# Nanobody design against a RelE/ParE family toxin

The target is a type II toxin-antitoxin system RelE/ParE family toxin from unclassified Flavobacteriales, possibly a single domain of it.

Target sequence: MVEQQHYEIEITHPARKRYREEILNYLLDNFSFERALKINDNITELVATLSTIPERGTLEQQLENYHQKFRFILHKETRNLEIKIIYYVNQSIKKVYVTDFFPVLMYPEKLKRRN

Starting nanobody, numbered sequentially along the chain: QVQLVESGGGLVQAGGSLRLSCAVSGRTSSIPAMGWFRQAPGKEREFVAGITWDGAKTYVADSAKGRFTISRDNAKNSVYLQMDSLKPEDTALYYCAAVTLGARISPNEPARSTYWGQGTQVTVSS

In silico complex, binder last:
């Protein structure tokens, strides 16, 4: 029998601000409203998976000199849309803190050639 | 922690107009977009109109284009749907939705990225 630890996830104010102002605004600008909502749901569901086995994320080497062990997971929605979700785990209180949503790739598809 | 209350529904004759309102309360400071959806009996819920919180962009479904207009009032934390040239096919329960990324995701509850109101009924008679 395997006992799973379940973590509460807090998305920090700076992370929510960056998500709203950069990522969600991009989605609404570049997709239909319905598609943007679906992508938002997909990202939220991926974040929610951090409630279990959050140490599975890759250690973020550019932040390795900090007190916390920052990790990331990647959300790839399309070939042009990939988001790095940066977080750390506080084991003592069973919480995950999502601290950033970083757009690794975020640009519109090229215009198709007219004939 | 976000509450949405729709109002303005009712019974109207075909060709008439209604204005729906959606008042948002609770922790509202980070709602980037809001929308209207509708569901007729026995049908799936469908998108009607949406608006970014800054008001820069609006979206209207093809079935409502030219007849419905979405707008907002930031001072009142409200979004409106002006419905003109109503048809019997517009009869439905109309829901307001708020799109957000919440501050907390609990393992005991489904993750929430969209908040919904209870709906307001619009009935269009011929």
């Amino acid at each position: 029998m395997v006992e799973q630890q379940h973590y509460e996830i807090e998305i920090t104010h700076p992370a929510r601000k960056r998500y709203r102002e950069e990522i969600l605004n991009y989605l609404l600008d570049n997709f239909s409203f319905e598609r943007a909502l679906k992508i938002n749901d997909n990202i939220t569901e991926l974040v929610a998976t951090l409630s279990t086995i959050p140490e599975r994320g890759t250690l973020e080497q550019q932040l390795e000199n900090y007190h916390q062990k920052f990790r990331f997971i990647l959300h790839k929605e399309t070939r042009n849309l990939e988001i790095k979700i940066i977080y750390y785990v506080n084991q003592s209180i069973k919480k995950v803190y999502v601290t950033d949503f970083f757009p690794v790739l975020m640009y519109p598809e090229k215009l198709k050639r007219r004939n | 922690q976000v509450q949405l209350v729709e109002s303005g529904g009712g019974l109207v004759q075909a060709g008439g107009s209604l204005r729906l309102s959606c008042a948002v309360s609770g922790r509202t400071s980070s709602i980037p977009a809001m929308g209207w959806f509708r569901q007729a009996p026995g049908k799936e819920r469908e998108f009607v109109a949406g608006i970014t919180w800054d008001g820069a962009k609006t979206y209207v479904a093809d079935s409502a284009k030219g007849r419905f207009t979405i707008s907002r009032d930031n001072a009142k934390n409200s979004v409106y749907l002006q419905m003109d040239s109503l048809k019997p096919e517009d009869t439905a329960l109309y829901y307001c939705a708020a799109v957000t990324l919440g501050a907390r995701i609990s393992p005991n509850e489904p993750a929430r990225s969209t908040y919904w109101g209870q709906g307001t009924q619009v009935t269009v008679s011929s």

All structures and outcomes described here are computed predictions, not experimental measurements.

Design 1. The model suggests that Met34Ile/Tyr59Thr leaves affinity about where it was. Binder position 34 only grazes target Phe33 with either side chain. In CDR2, the small threonine gives up the tyrosine's packing on target Leu28 and Phe33. New contacts from binder Ser113 and Thr114 may compensate. The starting sequence remains the parent, the best design so far.

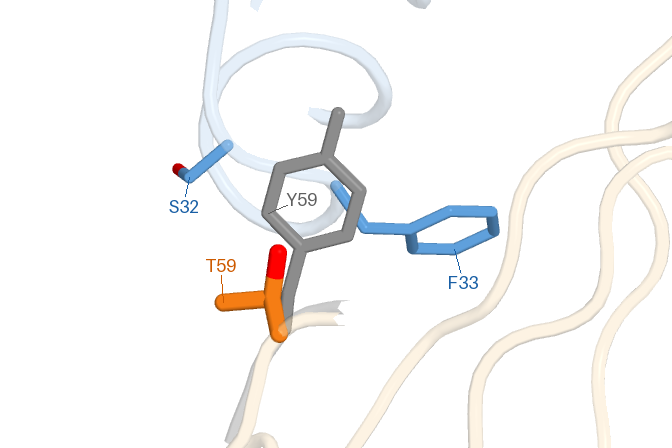
Tyr59Thr near target Ser32 and Phe33, with the old binder overlaid on the new pose, the old side chain gray, the new orange and target residues blue. Here and below, any dashes link polar atoms that lie close in one sampled model; a bond that most other predictions lack is treated as absent in the text.

Design 2. Predicted affinity after Ile105Val/Ala111Ser stands about level with the parent's. In CDR3, Val105 keeps the backbone hydrogen bond to target Ile9 and the packing on Ile9 and Ala48, losing only Val47. Shortening a side chain can leave such main-chain pairing intact. Binder position 111 stays peripheral. Neither mutation is kept.

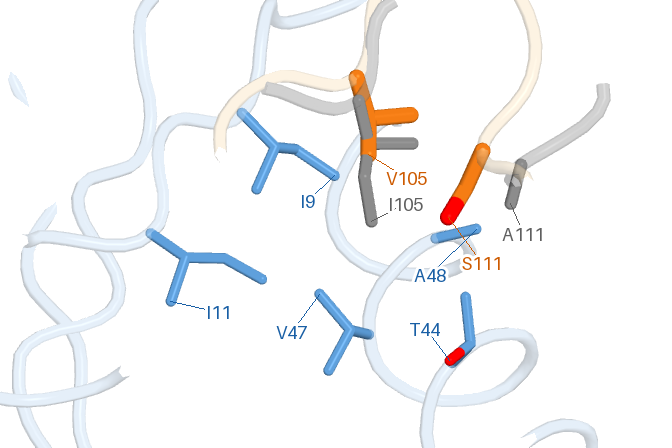
Ile105Val/Ala111Ser beside target Ile9, Ile11, Thr44, Val47 and Ala48.

Design 3. For Lys57His/Arg112Asp, the model returns impaired binding. Binder Lys57 forms a salt bridge with target Asp29, which the shorter, mostly neutral histidine scarcely reaches. Position 112 loses only a glancing contact with target Thr44. The broken salt bridge is the likelier cause, and the parent stands.

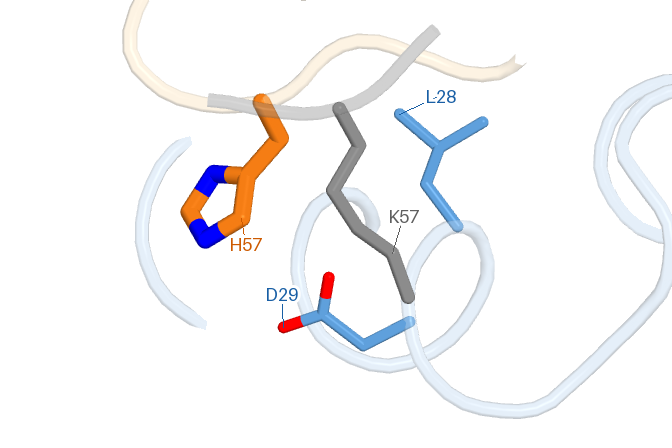
Lys57His beside target Leu28 and Asp29.

Design 4. Given Val99Met/Ala103Val, the variant is expected to surpass the parent in binding. At CDR3 position 99, valine packs on target Leu37 and Asn40, while the longer, flexible methionine also reaches Leu24 and Ala36. Val103 retains alanine's backbone hydrogen bond to target Ile11 and its packing on Arg16. Fuller coverage of the hydrophobic helical surface plausibly explains the gain, although the mutations are not separated. This design becomes the parent.

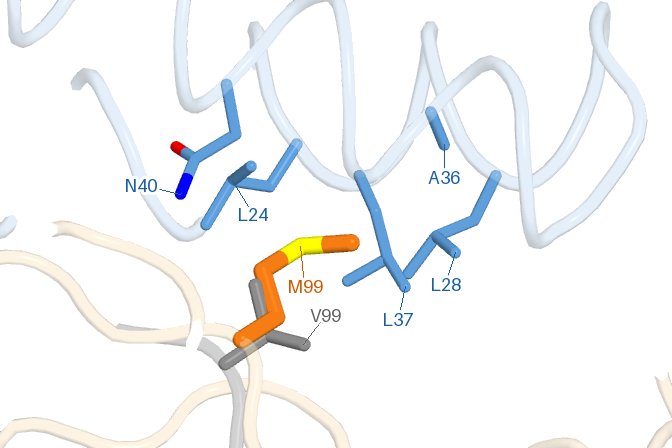
Val99Met among target Leu24, Leu28, Ala36, Leu37 and Asn40.

Design 5. The predicted effect of Gly35Arg/Ile51Met on target engagement is a large reduction. Both original residues lie at the fringe of target Phe33. The variant yields no reliable bound structure, so its contacts cannot explain the result. A bulky, charged arginine may not fit where glycine sat. The pair is discarded.

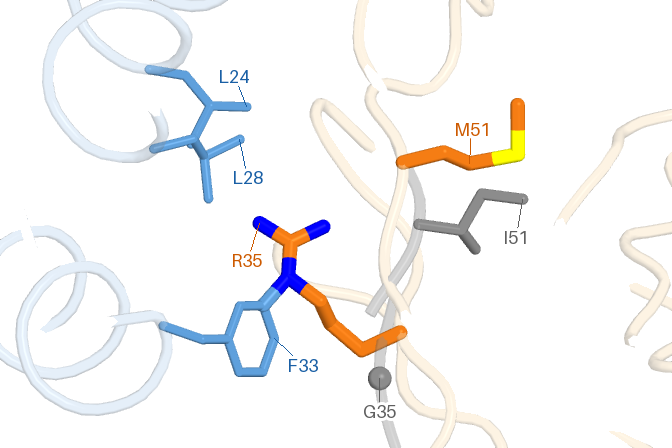
Gly35Arg/Ile51Met with target Leu24, Leu28 and Phe33.

Design 6. The model suggests that Leu101Ile/Ser113Tyr lowers affinity. Binder Ile101 keeps leucine's packing on target Arg16 and Tyr19 and adds Ile11 and Phe101. Tyr113 gives up serine's hydrogen bonds to target Asp41, instead packing on Asp41, Thr44 and Glu45 and bonding to the Thr44 backbone. A small hydroxyl side chain may suit this polar helix face better than a ring. The parent is unchanged.

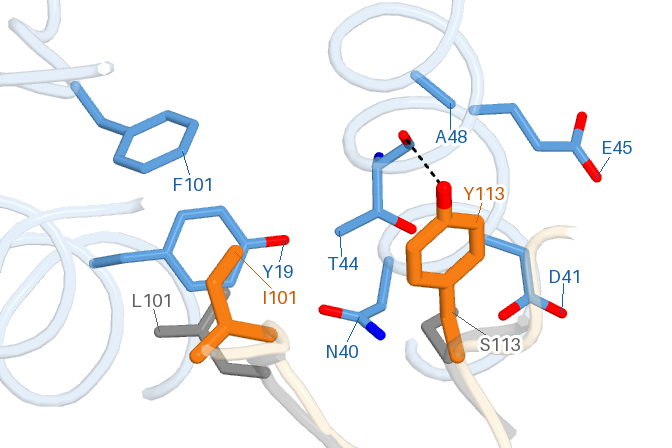
Ser113Tyr/Leu101Ile with target Tyr19, Asn40, Asp41, Thr44, Glu45, Ala48 and Phe101.

Design 7. Computed affinity after Lys57Arg/Gly102Val stands above the parent's. Binder Arg57 preserves the salt bridge to target Asp29, using a group that can donate more hydrogen bonds than lysine's amine. Gly102 only skirts target Ile11 and Arg16, whereas valine packs on Thr44 and may also stiffen CDR3. Either mutation could be responsible, and both are carried forward.

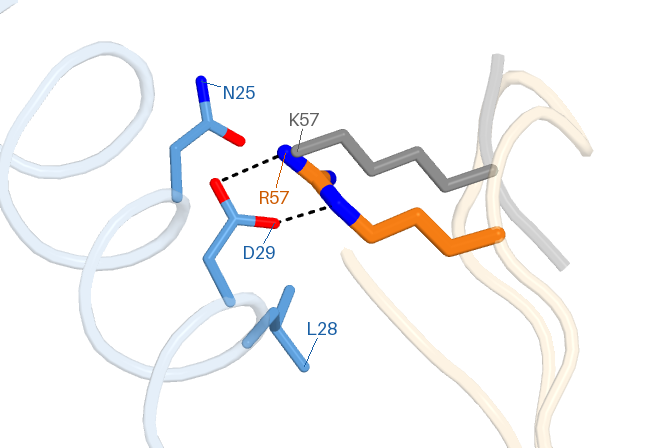
Lys57Arg beside target Asn25, Leu28 and Asp29.

Design 8. For Pro32Leu/Arg104His, the model returns improved binding. In CDR1, proline packs on target Leu24 alone, and leucine extends this to Tyr19 and Arg20. In CDR3, histidine exchanges arginine's salt bridge to target Glu8 for a hydrogen bond and removes a positive charge near target Lys95. Broader packing, reduced repulsion or both may account for the gain. This design becomes the parent.

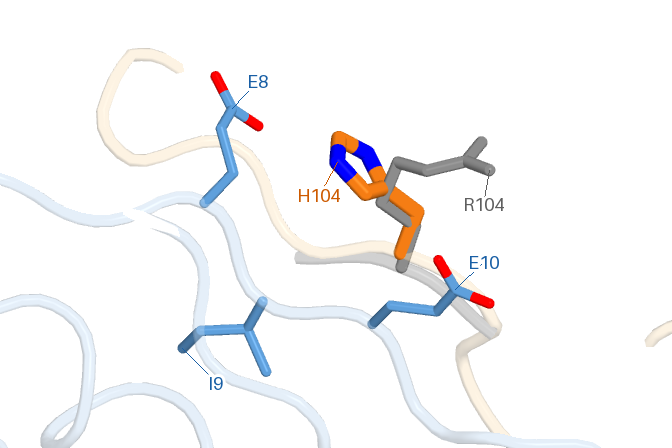
Arg104His beside target Glu8, Ile9 and Glu10.

Design 9. Given Ile105Val/Ser106Arg, the variant is expected to roughly equal the parent in binding. Val105 now loses its hydrogen bond and packing with target Ile9, lying against Ala48 and Ser51. Arg106 finds no lasting partner, where serine brushed target Glu8. Binder Val103 also leaves target Ile11 and Arg16 for Thr44 and Val47, suggesting that the loop has an alternative seat. The parent is retained.

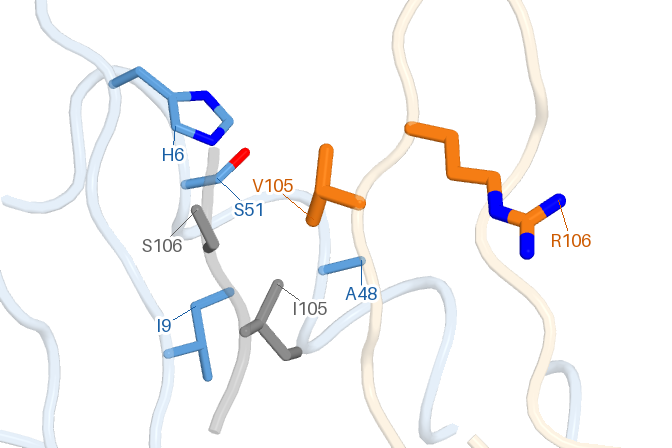
Ile105Val/Ser106Arg with target His6, Ile9, Ala48 and Ser51, the old binder overlaid on the new pose.

Design 10. The predicted effect of Gly50Ile/Met99Phe on target engagement is a steep decline. In CDR2, Ile50 packs on target Phe33, which glycine hardly met. Phe99 holds target Leu37 but loses Ala36 and Asn40. Binder Leu32, Ala33 and Phe37 also lose packing, as though the added bulk at one or both positions wedges the surfaces apart. Neither mutation is kept.

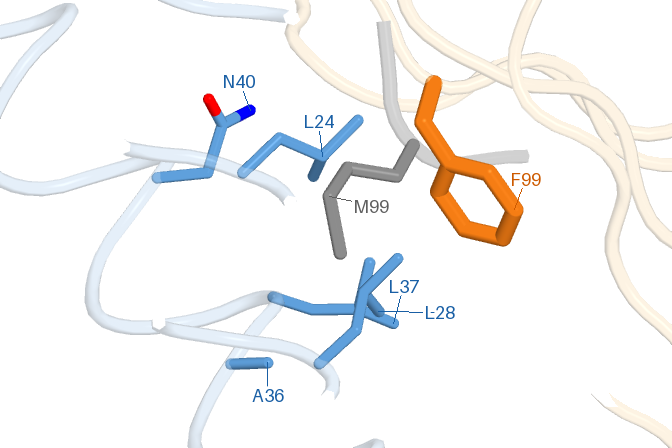
Met99Phe among target Leu24, Leu28, Ala36, Leu37 and Asn40.

Design 11. The model suggests that His104Asp/Ala111Leu leaves affinity essentially unchanged. Asp104 loses histidine's contacts with target Glu8, as might be expected of two acids. Leu111 packs on target Glu45 and Ala48, going beyond alanine's marginal contact. Binder Val103 again loses its backbone bond to target Ile11. Gains and losses may cancel, and the parent stands.

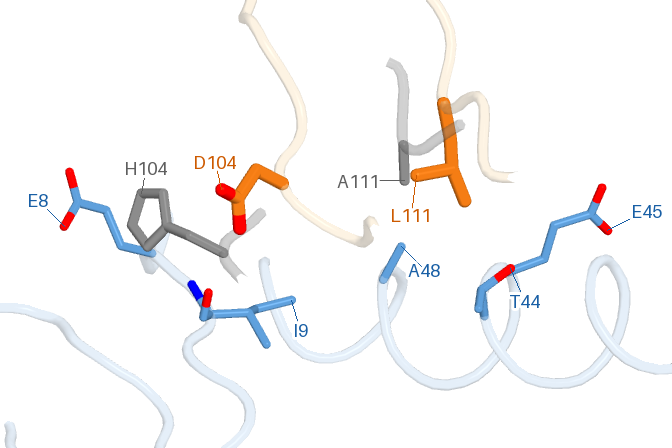
Ala111Leu/His104Asp with target Glu8, Ile9, Thr44, Glu45 and Ala48.

Design 12. Predicted affinity after Gly35Pro/Leu101Asp stands close to the parent's. The compact proline packs on target Phe33, while binder Phe37 loses that contact. Asp101 trades leucine's packing on target Arg16 and Tyr19 for salt bridges with Arg16 and Arg20. This site, both hydrophobic and basic, appears to accept either chemistry. The mutations are not adopted.

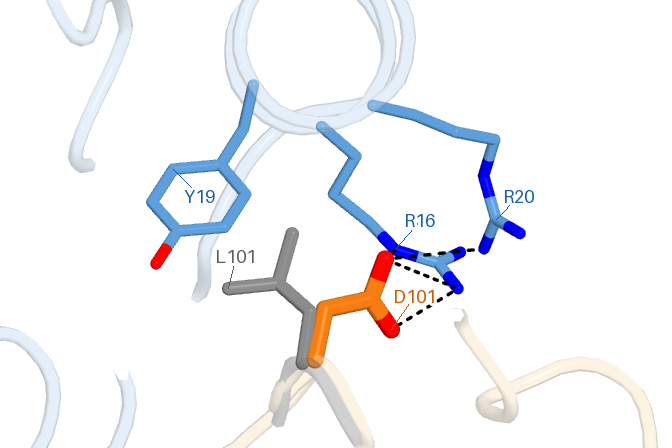
Leu101Asp beside target Arg16, Tyr19 and Arg20.

Design 13. For Thr52Phe/Met99Val, the model returns severely impaired binding. In CDR2, Phe52 packs on target Leu24 and Leu28, where threonine only grazed Leu28. Val99 keeps target Leu37 and Asn40 but no longer reaches Ala36. The shorter side chain may leave a gap, though crowding by the new ring cannot be excluded. The parent is unchanged.

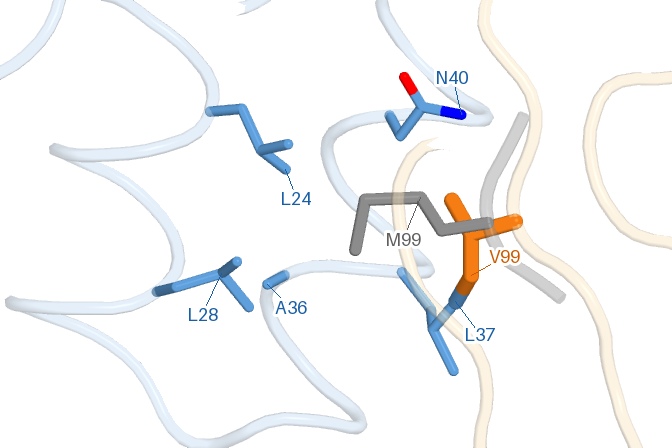
Met99Val among target Leu24, Leu28, Ala36, Leu37 and Asn40.

Design 14. Given Met99Val/His104Arg, the variant is expected to fall far short of the parent in binding. Arg104 restores the salt bridge to target Glu8, and Val99 again loses Ala36. The contact changes are modest for so large a drop. Met99Val is shared with Design 13, which implicates it without isolating it. The pair is discarded.

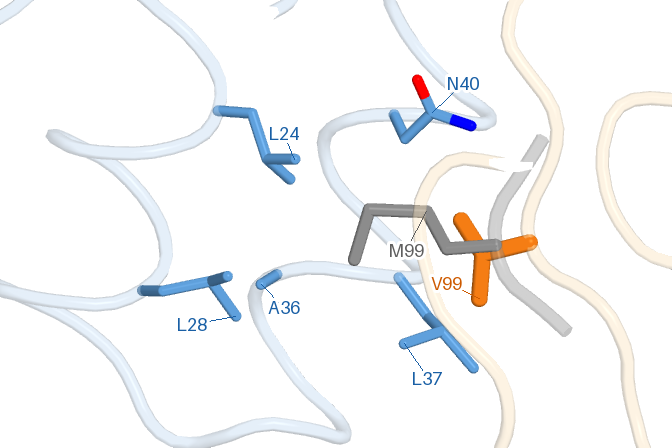
Met99Val with target Leu24, Leu28, Ala36, Leu37 and Asn40.

Design 15. The predicted effect of Ile51Leu/Val103Gly on target engagement is negligible. Binder position 51 remains at the edge of target Phe33. Gly103 loses valine's packing on target Arg16 but keeps the backbone bond to Ile11. The side chain here seems dispensable, which further points to Met99 in Design 4. The parent is retained.

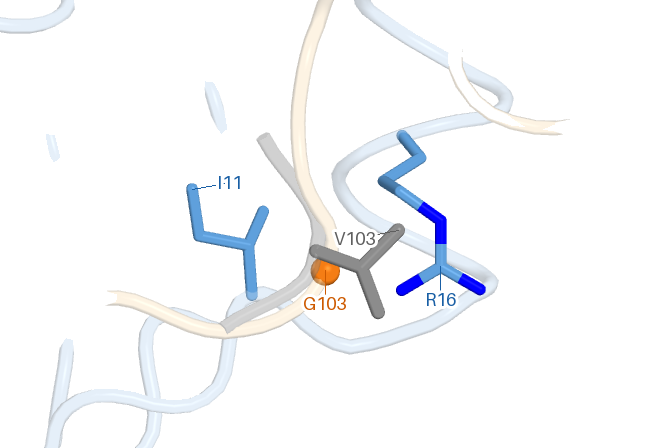
Val103Gly beside target Ile11 and Arg16.

The best design overall is Design 8, carrying Pro32Leu/Lys57Arg/Val99Met/Gly102Val/Ala103Val/Arg104His. It is predicted to bind far better than the starting nanobody, with a confidently modelled interface.

Final sequence: QVQLVESGGGLVQAGGSLRLSCAVSGRTSSILAMGWFRQAPGKEREFVAGITWDGARTYVADSAKGRFTISRDNAKNSVYLQMDSLKPEDTALYYCAAMTLVVHISPNEPARSTYWGQGTQVTVSS

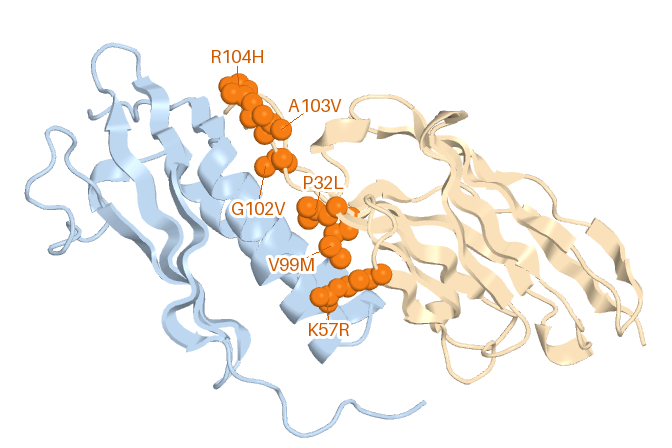
The final complex, with the target pale blue, the binder pale orange and side chains that differ from the start as orange spheres.

The predictions favor a binder that covers the target's hydrophobic helical surface. Methionine at binder position 99, against target Ala36, Leu37 and Asn40, has the strongest support. Binder Leu32 covers target Tyr19, Arg20 and Leu24, while Ala33, Phe37 and Phe47 surround target Phe33. Around this core, the model prefers a long, positive side chain at 57 for target Asp29 and a small hydrogen-bonding one at 113 for target Asp41.

In CDR3, binder positions 103 and 105 pair through their backbones with target Ile11 and Ile9, although that pairing can shift without predicted cost. Val102 and His104 accompany gains but are not shown to be essential, and position 101 accepts leucine or aspartate. The changes to avoid, each seen only alongside a second mutation, are valine or phenylalanine at 99, histidine at 57, tyrosine at 113, and added bulk such as Arg35, Ile50 or Phe52 near target Leu28 and Phe33.